# An antibody Fv against a Thoeris anti-defense 2-like protein

## The starting complex

The starting design was an antibody Fv that rested three CDR loops on a Thoeris anti-defense 2-like domain-containing protein from Bacilli. Every structure and outcome described here was computed, with the effect of each substitution judged from the modelled interface and never measured.

Target sequence: MNIREAIDIALPKGKAITRKEWQKEERMLWIIPTNTSACMILLSNREPVERKLLLGWQPTAEDLQADDWVTY

Starting design: VH: QVQLVQSGAEVKETGESLNISCKVSGNSSTDYYISWVRQMPGNGLEWMGRIYLGNSKINYRPSFQGHVTISADKSTSTAYLQWRSLKASDTAMYYCARSPGSEDPRYVNIYDFDIWGQGTMVTVSS VL: EIVMTQSPLTLPVTPGAPASISCRSSQSVLNSYGLHLLDWYLQKPGQSPQLLIYLGFMRFSGVPDRFSGSGSGTDFTLKISRVEAEDVGVYYCMQSLYGNDFGQGTRLEIK

Backbone model:
């Protein structure tokens, strides 16, 4: 699905979205959509706990145009 | 790797004092909390309070404040749970557990007890 | 303090069958960033508790994907798609928004 469709499902539930591409080869990234000052939150399983979470995720244009978004 | 090693089991009588310990090994900084969690025989888990190793700030569950004392020694990376006068109702398993933390006001906690000690059984006879 | 209420308190399950555990909080566990500060722990017989799920839905490192968490606001669910013998123990939800409060626990048993 596209990013808008994924957000529409995940945002009301307080859940995450991810790209199928990101789950390959241990990239293990997730986005938690919010309507707060945190904006979109990036979660990374590869980072130490102090860097696992990045507020204000900056998507690339490719990320916004991708059609491999799924809910988590 | 980080490990929490607790002091050994204790058998005490009502009115005695007690100090049990939780030594943290393998942590590269003081940016963490140590919490104490009680489990009475046959019962669930109960958070008692915590200490932040970075600045020694302590938070108690109100029901435990004044009953126990939480402290730490930064030089040995050891947290302590102390009773001035034990009661029979203090008979329980006591766990220490680590939570990630930071003095950075932008830090956002996402989970708590990622590492647990092995537990210290305390038996208090009347 | 937030009261965390689990159901059922005892859950007998046939091996290979799914299991579902409910946790309800007396007030919302949502922080100012829109994160639900809710963990799930498993205490296997004779062992210390271990973290399974955080943020209501995220699996902790090393946790099998047969475990999943869901829910929002005050109602949360832990699901095990196919229960294995090693899953036996007591499951606790815990809120961490205002101090730390555990649920009463749900004892998972194999029938």
């Amino acid at each position: 699905m596209n990013i808008r469709e994924a957000i529409d499902i995940a945002l009301p539930k307080g859940k995450a979205i991810t790209r199928k591409e990101w789950q390959k080869e241990e990239r293990m990234l997730w986005i938690i959509p919010t309507n707060t000052s945190a904006c979109m939150i990036l979660l990374s399983n590869r980072e130490p706990v102090e860097r696992k979470l990045l507020l204000g995720w900056q998507p690339t244009a490719e990320d916004l145009q991708a059609d491999d978004w799924v809910t988590y | 790797q980080v490990q929490l090693v607790q002091s050994g089991a204790e058998v005490k009588e009502t009115g005695e004092s007690l100090n049990i310990s939780c030594k943290v090994s393998g942590n590269s900084s003081t940016d963490y909390y140590i919490s104490w969690v009680r489990q009475m025989p046959g019962n669930g888990l109960e958070w008692m309070g915590r200490i932040y190793l970075g600045n020694s700030k302590i938070n108690y569950r109100p029901s435990f404040q004044g009953h126990v004392t939480i402290s730490a020694d930064k030089s040995t990376s050891t947290a302590y749970l102390q009773w001035r006068s034990l009661k029979a109702s203090d008979t329980a398993m006591y766990y220490c557990a680590r939570s990630p933390g930071s003095e950075d006001p932008r830090y956002v906690n996402i989970y708590d007890f990622d590492i647990w000690g092995q537990g210290t059984m305390v038996t208090v006879s009347s | 303090e937030i009261v965390m209420t689990q159901s059922p308190l005892t859950l007998p399950v046939t091996p290979g069958a799914p299991a579902s555990i409910s946790c309800r909080s007396s007030q919302s566990v949502l922080n100012s960033y829109g994160l639900h500060l809710l963990d799930w722990y498993l205490q296997k017989p004779g062992q210390s508790p271990q973290l399974l799920i955080y943020l209501g839905f995220m699996r902790f490192s090393g946790v099998p994907d047969r475990f999943s968490g869901s829910g929002s606001g005050t109602d949360f669910t832990l699901k095990i798609s196919r229960v294995e013998a090693e899953d036996v123990g007591v499951y606790y939800c815990m809120q961490s928004l205002y101090g730390n409060d555990f649920g009463q626990g749900t004892r998972l048993e194999i029938k």

Residues are numbered sequentially along each chain, without an antibody numbering scheme. Binder residues are marked VH or VL.

In CDR-H3, VH Pro100 and VH Tyr111 lay against target Val49, while VH Ile110 met target Lys52 and Leu53. In CDR-L1, VL Tyr33 made a backbone hydrogen bond to target Thr36 and rested on target Ala38 and Leu55, and VL Leu35 covered target Ile32 and Ile41.

CDR-L2 supplied the remaining contacts. VL Phe57 lay across target Lys15, Ala16, Ile32 and Tyr72, VL Met58 reached target Trp30, Leu43 and Tyr72, and VL Arg59 hydrogen-bonded to that same tyrosine. Each mutant was built on and compared with the baseline, the best design up to that point.

## The light-chain loops

The first mutant was VL Ser32Asn + Leu35Trp. The serine had only grazed target Thr36, whereas the leucine had packed against target Ile32 and Ile41. This pair ranked worse than the starting design. No reliable pose emerged, so new contacts could not be assigned. Tryptophan may have been too bulky for the leucine's place, but the two effects could not be separated.

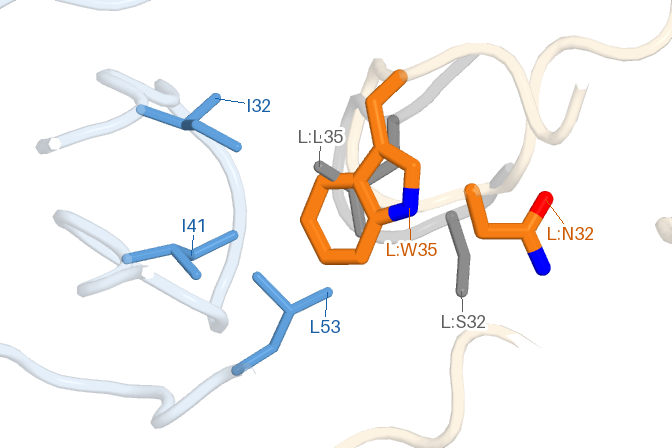
VL Ser32Asn + Leu35Trp near target Ile32, Ile41 and Leu53, with old side chains in gray, new ones in orange and target residues in blue. Here and below, any dashes link polar atoms that lie close in one sampled model; the text goes by what most predictions agree on, which may be fewer bonds.

In VL Gly34Ser + Phe57Tyr, the glycine had scarcely reached target Thr36, and the phenylalanine had spanned target Lys15, Ala16, Ile32 and Tyr72. The mutant came out behind in the prediction, again with an uncertain pose. Losing glycine's backbone freedom or adding a hydroxyl to a packed ring could each have been responsible.

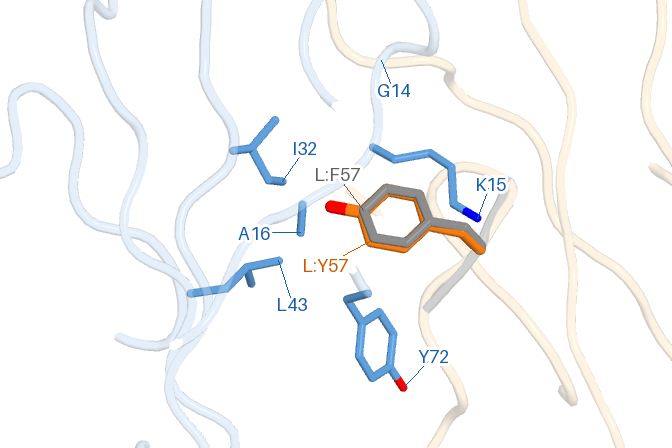
VL Phe57Tyr, laid onto the earlier design's pose, with target Gly14, Lys15, Ala16, Ile32, Leu43 and Tyr72.

## The hydrophobic strands and their rim

VH Val108Ile added one carbon to a CDR-H3 residue that had made only glancing contact with target Leu53 and Leu55. It was far superior by the score and became the baseline. The isoleucine packed against target Ile41, Leu53 and Leu55 and formed a backbone-to-backbone hydrogen bond with Leu53. VH Arg106 gained a similar bond to target Leu55, and VH Asp31 and VH Pro100 met target Glu50, although VL Arg59 lost its hydrogen bond. The longer side chain probably filled a hydrophobic gap and helped seat the loop along the target strand.

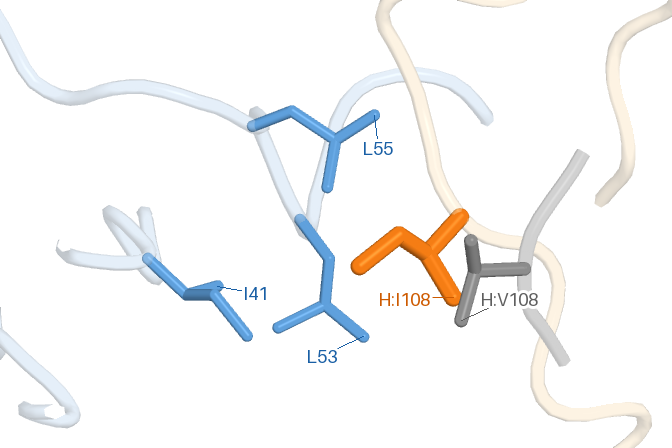
VH Val108Ile with target Ile41, Leu53 and Leu55.

VL Met58Ile replaced the side chain that touched target Trp30, Leu43 and Tyr72. It was predicted to be very harmful. Isoleucine kept the Leu43 and Tyr72 contacts but missed Trp30, and VH Asp31 no longer packed against target Glu50. Methionine is long and flexible, and a shorter, β-branched residue apparently could not reach as far into this partly aromatic patch.

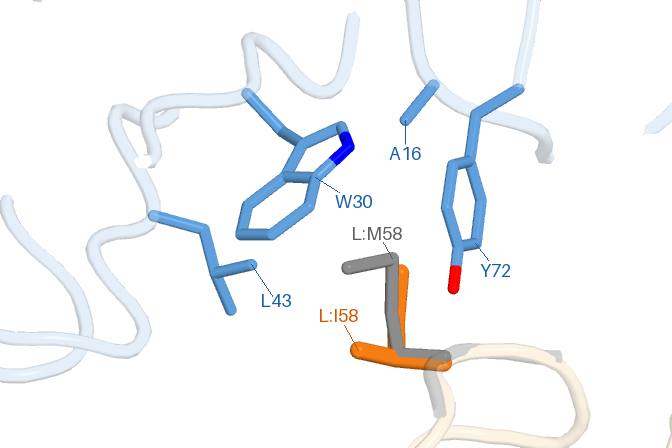
VL Met58Ile with target Ala16, Trp30, Leu43 and Tyr72.

VH Ser29Tyr put an aromatic ring in CDR-H1, where serine had just brushed target Glu50. The mutant fell far behind in the prediction. Tyrosine did pack against Glu50, so the contacts offered no clear explanation, and a fuller contact was evidently no guarantee of a better design.

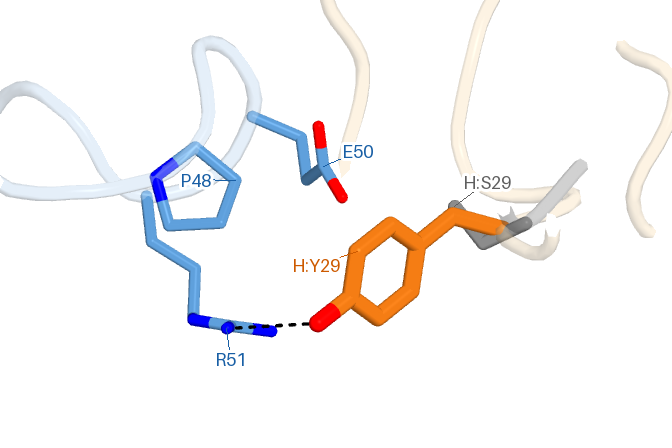
VH Ser29Tyr with target Pro48, Glu50 and Arg51.

VH Gly54Ser + VL Phe60Gln changed one residue in CDR-H2 and one in CDR-L2, neither in steady contact with the target. The pair ranked better and joined VH Ile108 in the baseline. Neither new residue touched the target consistently. Any benefit was presumably indirect, perhaps through loop shape, and could not be credited to either substitution alone.

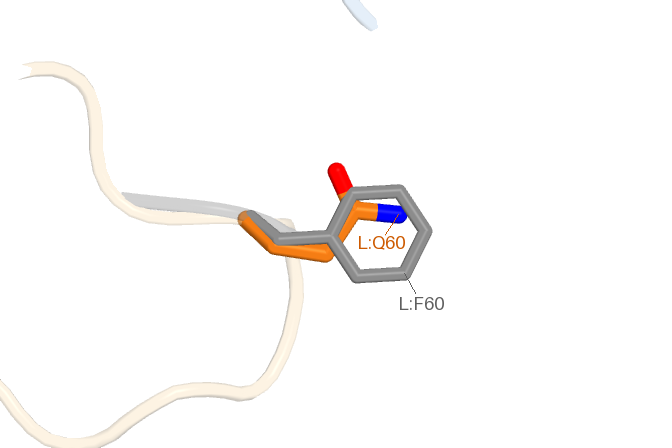
VL Phe60Gln, with no target residue close enough to be drawn.

## CDR-H3 along the target strand

VH Arg106Lys exchanged one basic residue for another where the binder's backbone bonded to that of target Leu55. The substitution was predicted to be harmless but no real gain, and arginine was retained. Lysine preserved the hydrogen bond and added packing against target Leu54. The two long, positive side chains seemed interchangeable here.

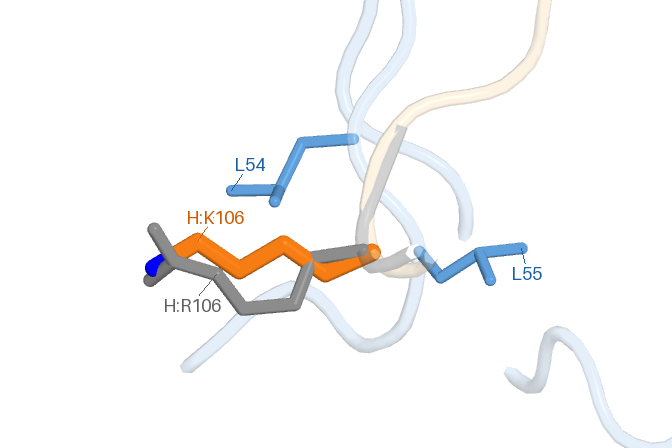
VH Arg106Lys with target Leu54 and Leu55.

VH Asp112Pro replaced an aspartate that, in this baseline, formed a salt bridge with target Lys52. It was inferior by the score. Proline made no lasting target contact, and VH Asp31 moved off target Glu50 while VH Asp114 met target Val49. The lost charge pair may have contributed, but proline also restricts the backbone and could have reshaped the loop.

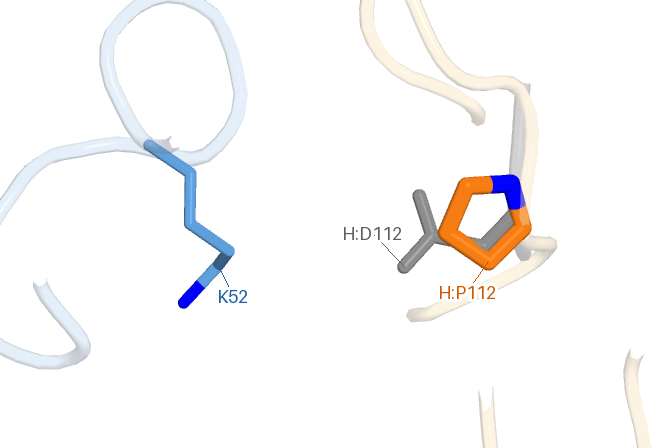
VH Asp112Pro with target Lys52.

## CDR-L2 and the neighbouring CDR-H3 contacts

VL Leu55Tyr enlarged a residue that rested on target Leu53. It ranked far worse. Tyrosine still touched Leu53 but found no new partner, while the VH Asp112 salt bridge and the contact between VH Asp31 and target Glu50 disappeared. These losses in the other chain suggested that the ring had shifted the way the Fv sat.

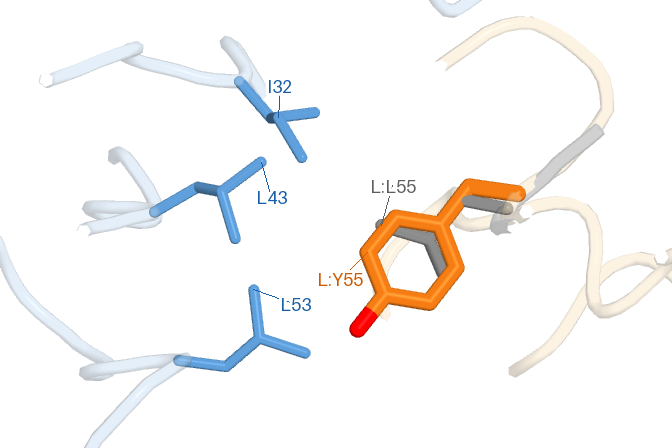
VL Leu55Tyr with target Ile32, Leu43 and Leu53.

VL Phe57His altered the ring that now lay on target Lys15, Ala16 and Tyr72. The change was expected to hurt. Histidine kept only the Lys15 contact. The VH Asp112 salt bridge was also lost, as were hydrogen bonds from VL Tyr54 to target Asn45 and from VL Arg59 to target Tyr72. A smaller, more polar ring probably covered this surface less well.

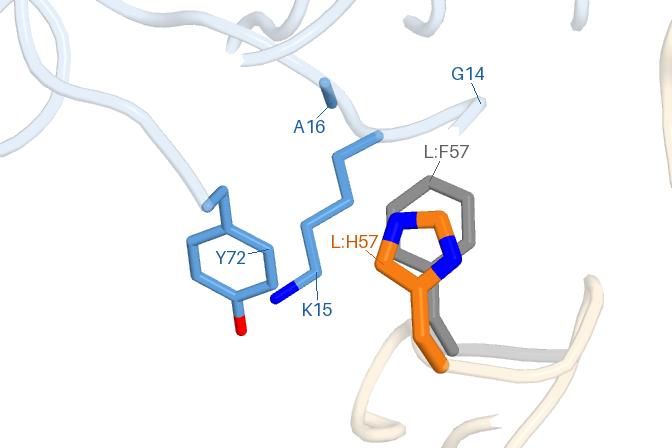
VL Phe57His with target Gly14, Lys15, Ala16 and Tyr72.

VL Phe57Gln put an amide in place of the same ring and its three contacts. This mutant also came out behind the baseline. Glutamine touched target Lys15 and hydrogen-bonded to the backbone of target Gly14, but like histidine it gave up Ala16 and Tyr72. The new bond apparently did not repay the lost nonpolar packing.

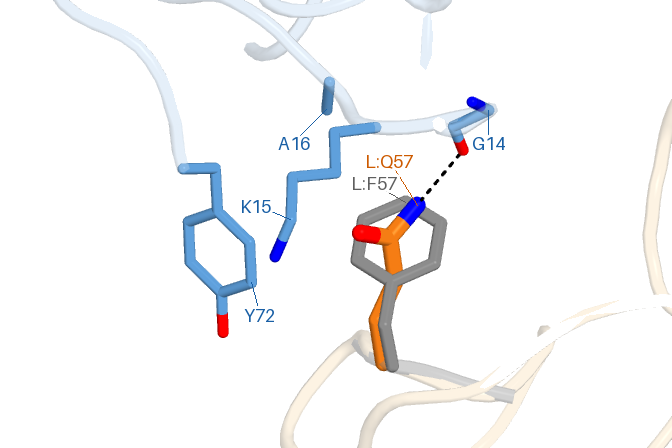
VL Phe57Gln with target Gly14, Lys15, Ala16 and Tyr72.

VH Ile108Arg introduced a charge where isoleucine had nestled among target Ile41, Leu53 and Leu55. It was expected to hurt badly. The backbone bond to Leu53 and the packing against Leu55 survived, but packing against Ile41 and Leu53 did not, and VL Leu55 also lost touch with target Leu53. Taken with the valine result, this implied that the site needed a nonpolar side chain large enough to meet all three residues.

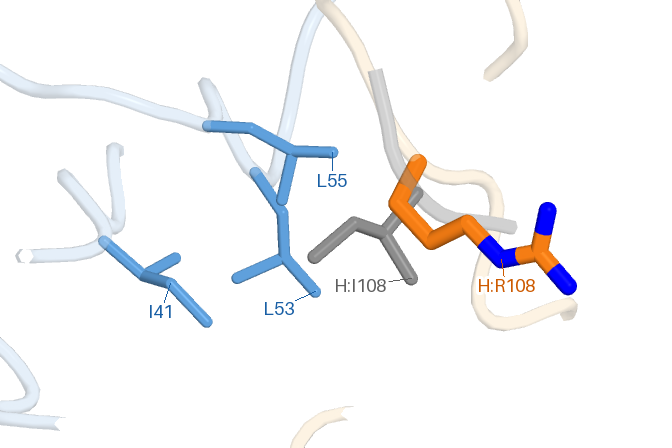
VH Ile108Arg with target Ile41, Leu53 and Leu55.

VH Arg106Asp reversed the charge of the residue whose backbone paired with target Leu55. The mutant was far inferior by the score. That bond persisted, while VL Tyr54 and VL Arg59 made new contacts with target Asn45 and VH Asp31 left target Glu50. Since lysine had been tolerated, length or positive charge probably mattered, although the contacts did not show why.

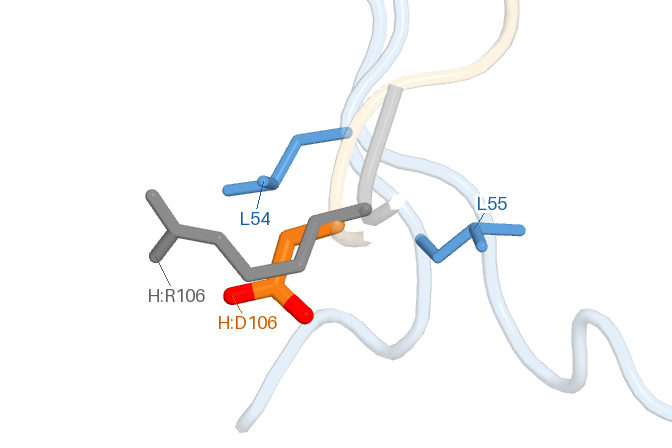
VH Arg106Asp with target Leu54 and Leu55.

VL Leu55Trp placed the largest side chain where leucine had touched target Leu53. It ranked far worse than the baseline. Tryptophan reached target Ile32 and Leu43 as well as Leu53, but the VH Asp112 salt bridge and the VL Tyr54 bond to target Asn45 were lost. As with tyrosine, the extra bulk probably disturbed the surrounding fit.

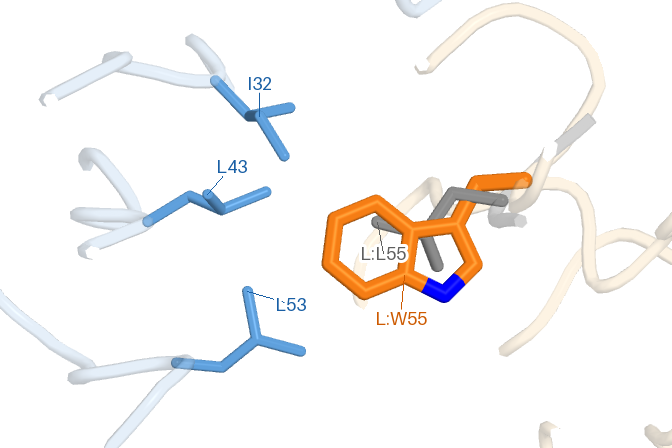
VL Leu55Trp with target Ile32, Leu43 and Leu53.

VL Arg59Leu replaced a residue that, in this baseline, made a backbone hydrogen bond with target Tyr72. It was predicted to be helpful and was carried forward. Leucine only skimmed Tyr72, and both the VH Asp112 salt bridge and the VL Tyr54 bond to target Asn45 disappeared. The contacts did not account for the gain, but they suggested that these polar links were dispensable and that losing them had not by itself caused the earlier setbacks.

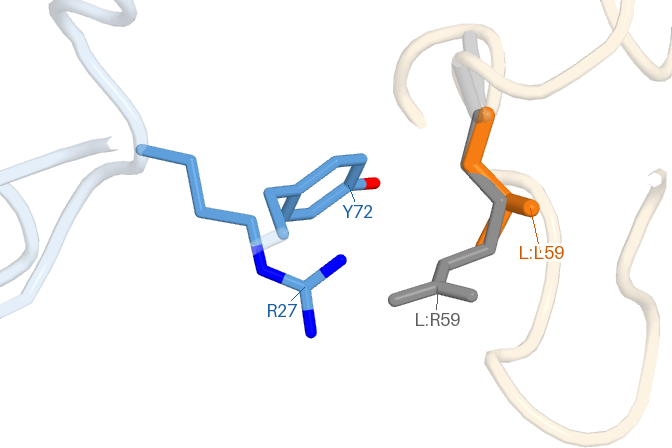
VL Arg59Leu with target Arg27 and Tyr72.

## The resulting interface

The best design carried VH Gly54Ser + Val108Ile and VL Arg59Leu + Phe60Gln. It ranked far better than the starting design, and its interface was predicted with confidence.

Final design: VH: QVQLVQSGAEVKETGESLNISCKVSGNSSTDYYISWVRQMPGNGLEWMGRIYLSNSKINYRPSFQGHVTISADKSTSTAYLQWRSLKASDTAMYYCARSPGSEDPRYINIYDFDIWGQGTMVTVSS VL: EIVMTQSPLTLPVTPGAPASISCRSSQSVLNSYGLHLLDWYLQKPGQSPQLLIYLGFMLQSGVPDRFSGSGSGTDFTLKISRVEAEDVGVYYCMQSLYGNDFGQGTRLEIK

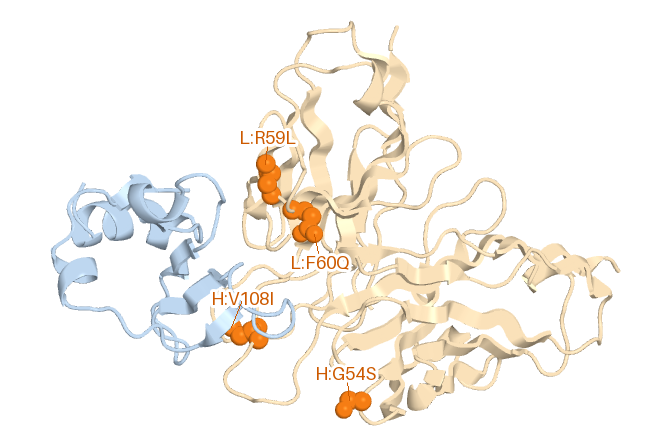
The whole final complex, with the target in pale blue, the binder in pale orange and side chains that differ from the start as orange spheres.

The predictions favored a closely fitted hydrophobic centre. Isoleucine at VH 108 covered target Ile41, Leu53 and Leu55, and the backbones of VH 106 and 108 paired with that of the target strand. VH 106 did best with a long, basic side chain. VH Tyr107 and VH Ile110 added packing along this stretch, and VH Pro100 rested on target Val49 and Glu50.

In the light chain, the predictions favored leucine at VL 55 against target Leu53, phenylalanine at VL 57 over target Lys15, Ala16 and Tyr72, and methionine at VL 58 reaching target Trp30. VL Tyr33 and VL Leu35 kept their original contacts, and leucine was preferred to arginine at VL 59.

They disfavored large aromatics at VL 55, tyrosine at VH 29, polar replacements at VL 57, isoleucine at VL 58, arginine at VH 108, aspartate at VH 106 and proline at VH 112. Against this target, matching nonpolar side chains to the space available was expected to matter more than adding bulk or preserving every polar bond.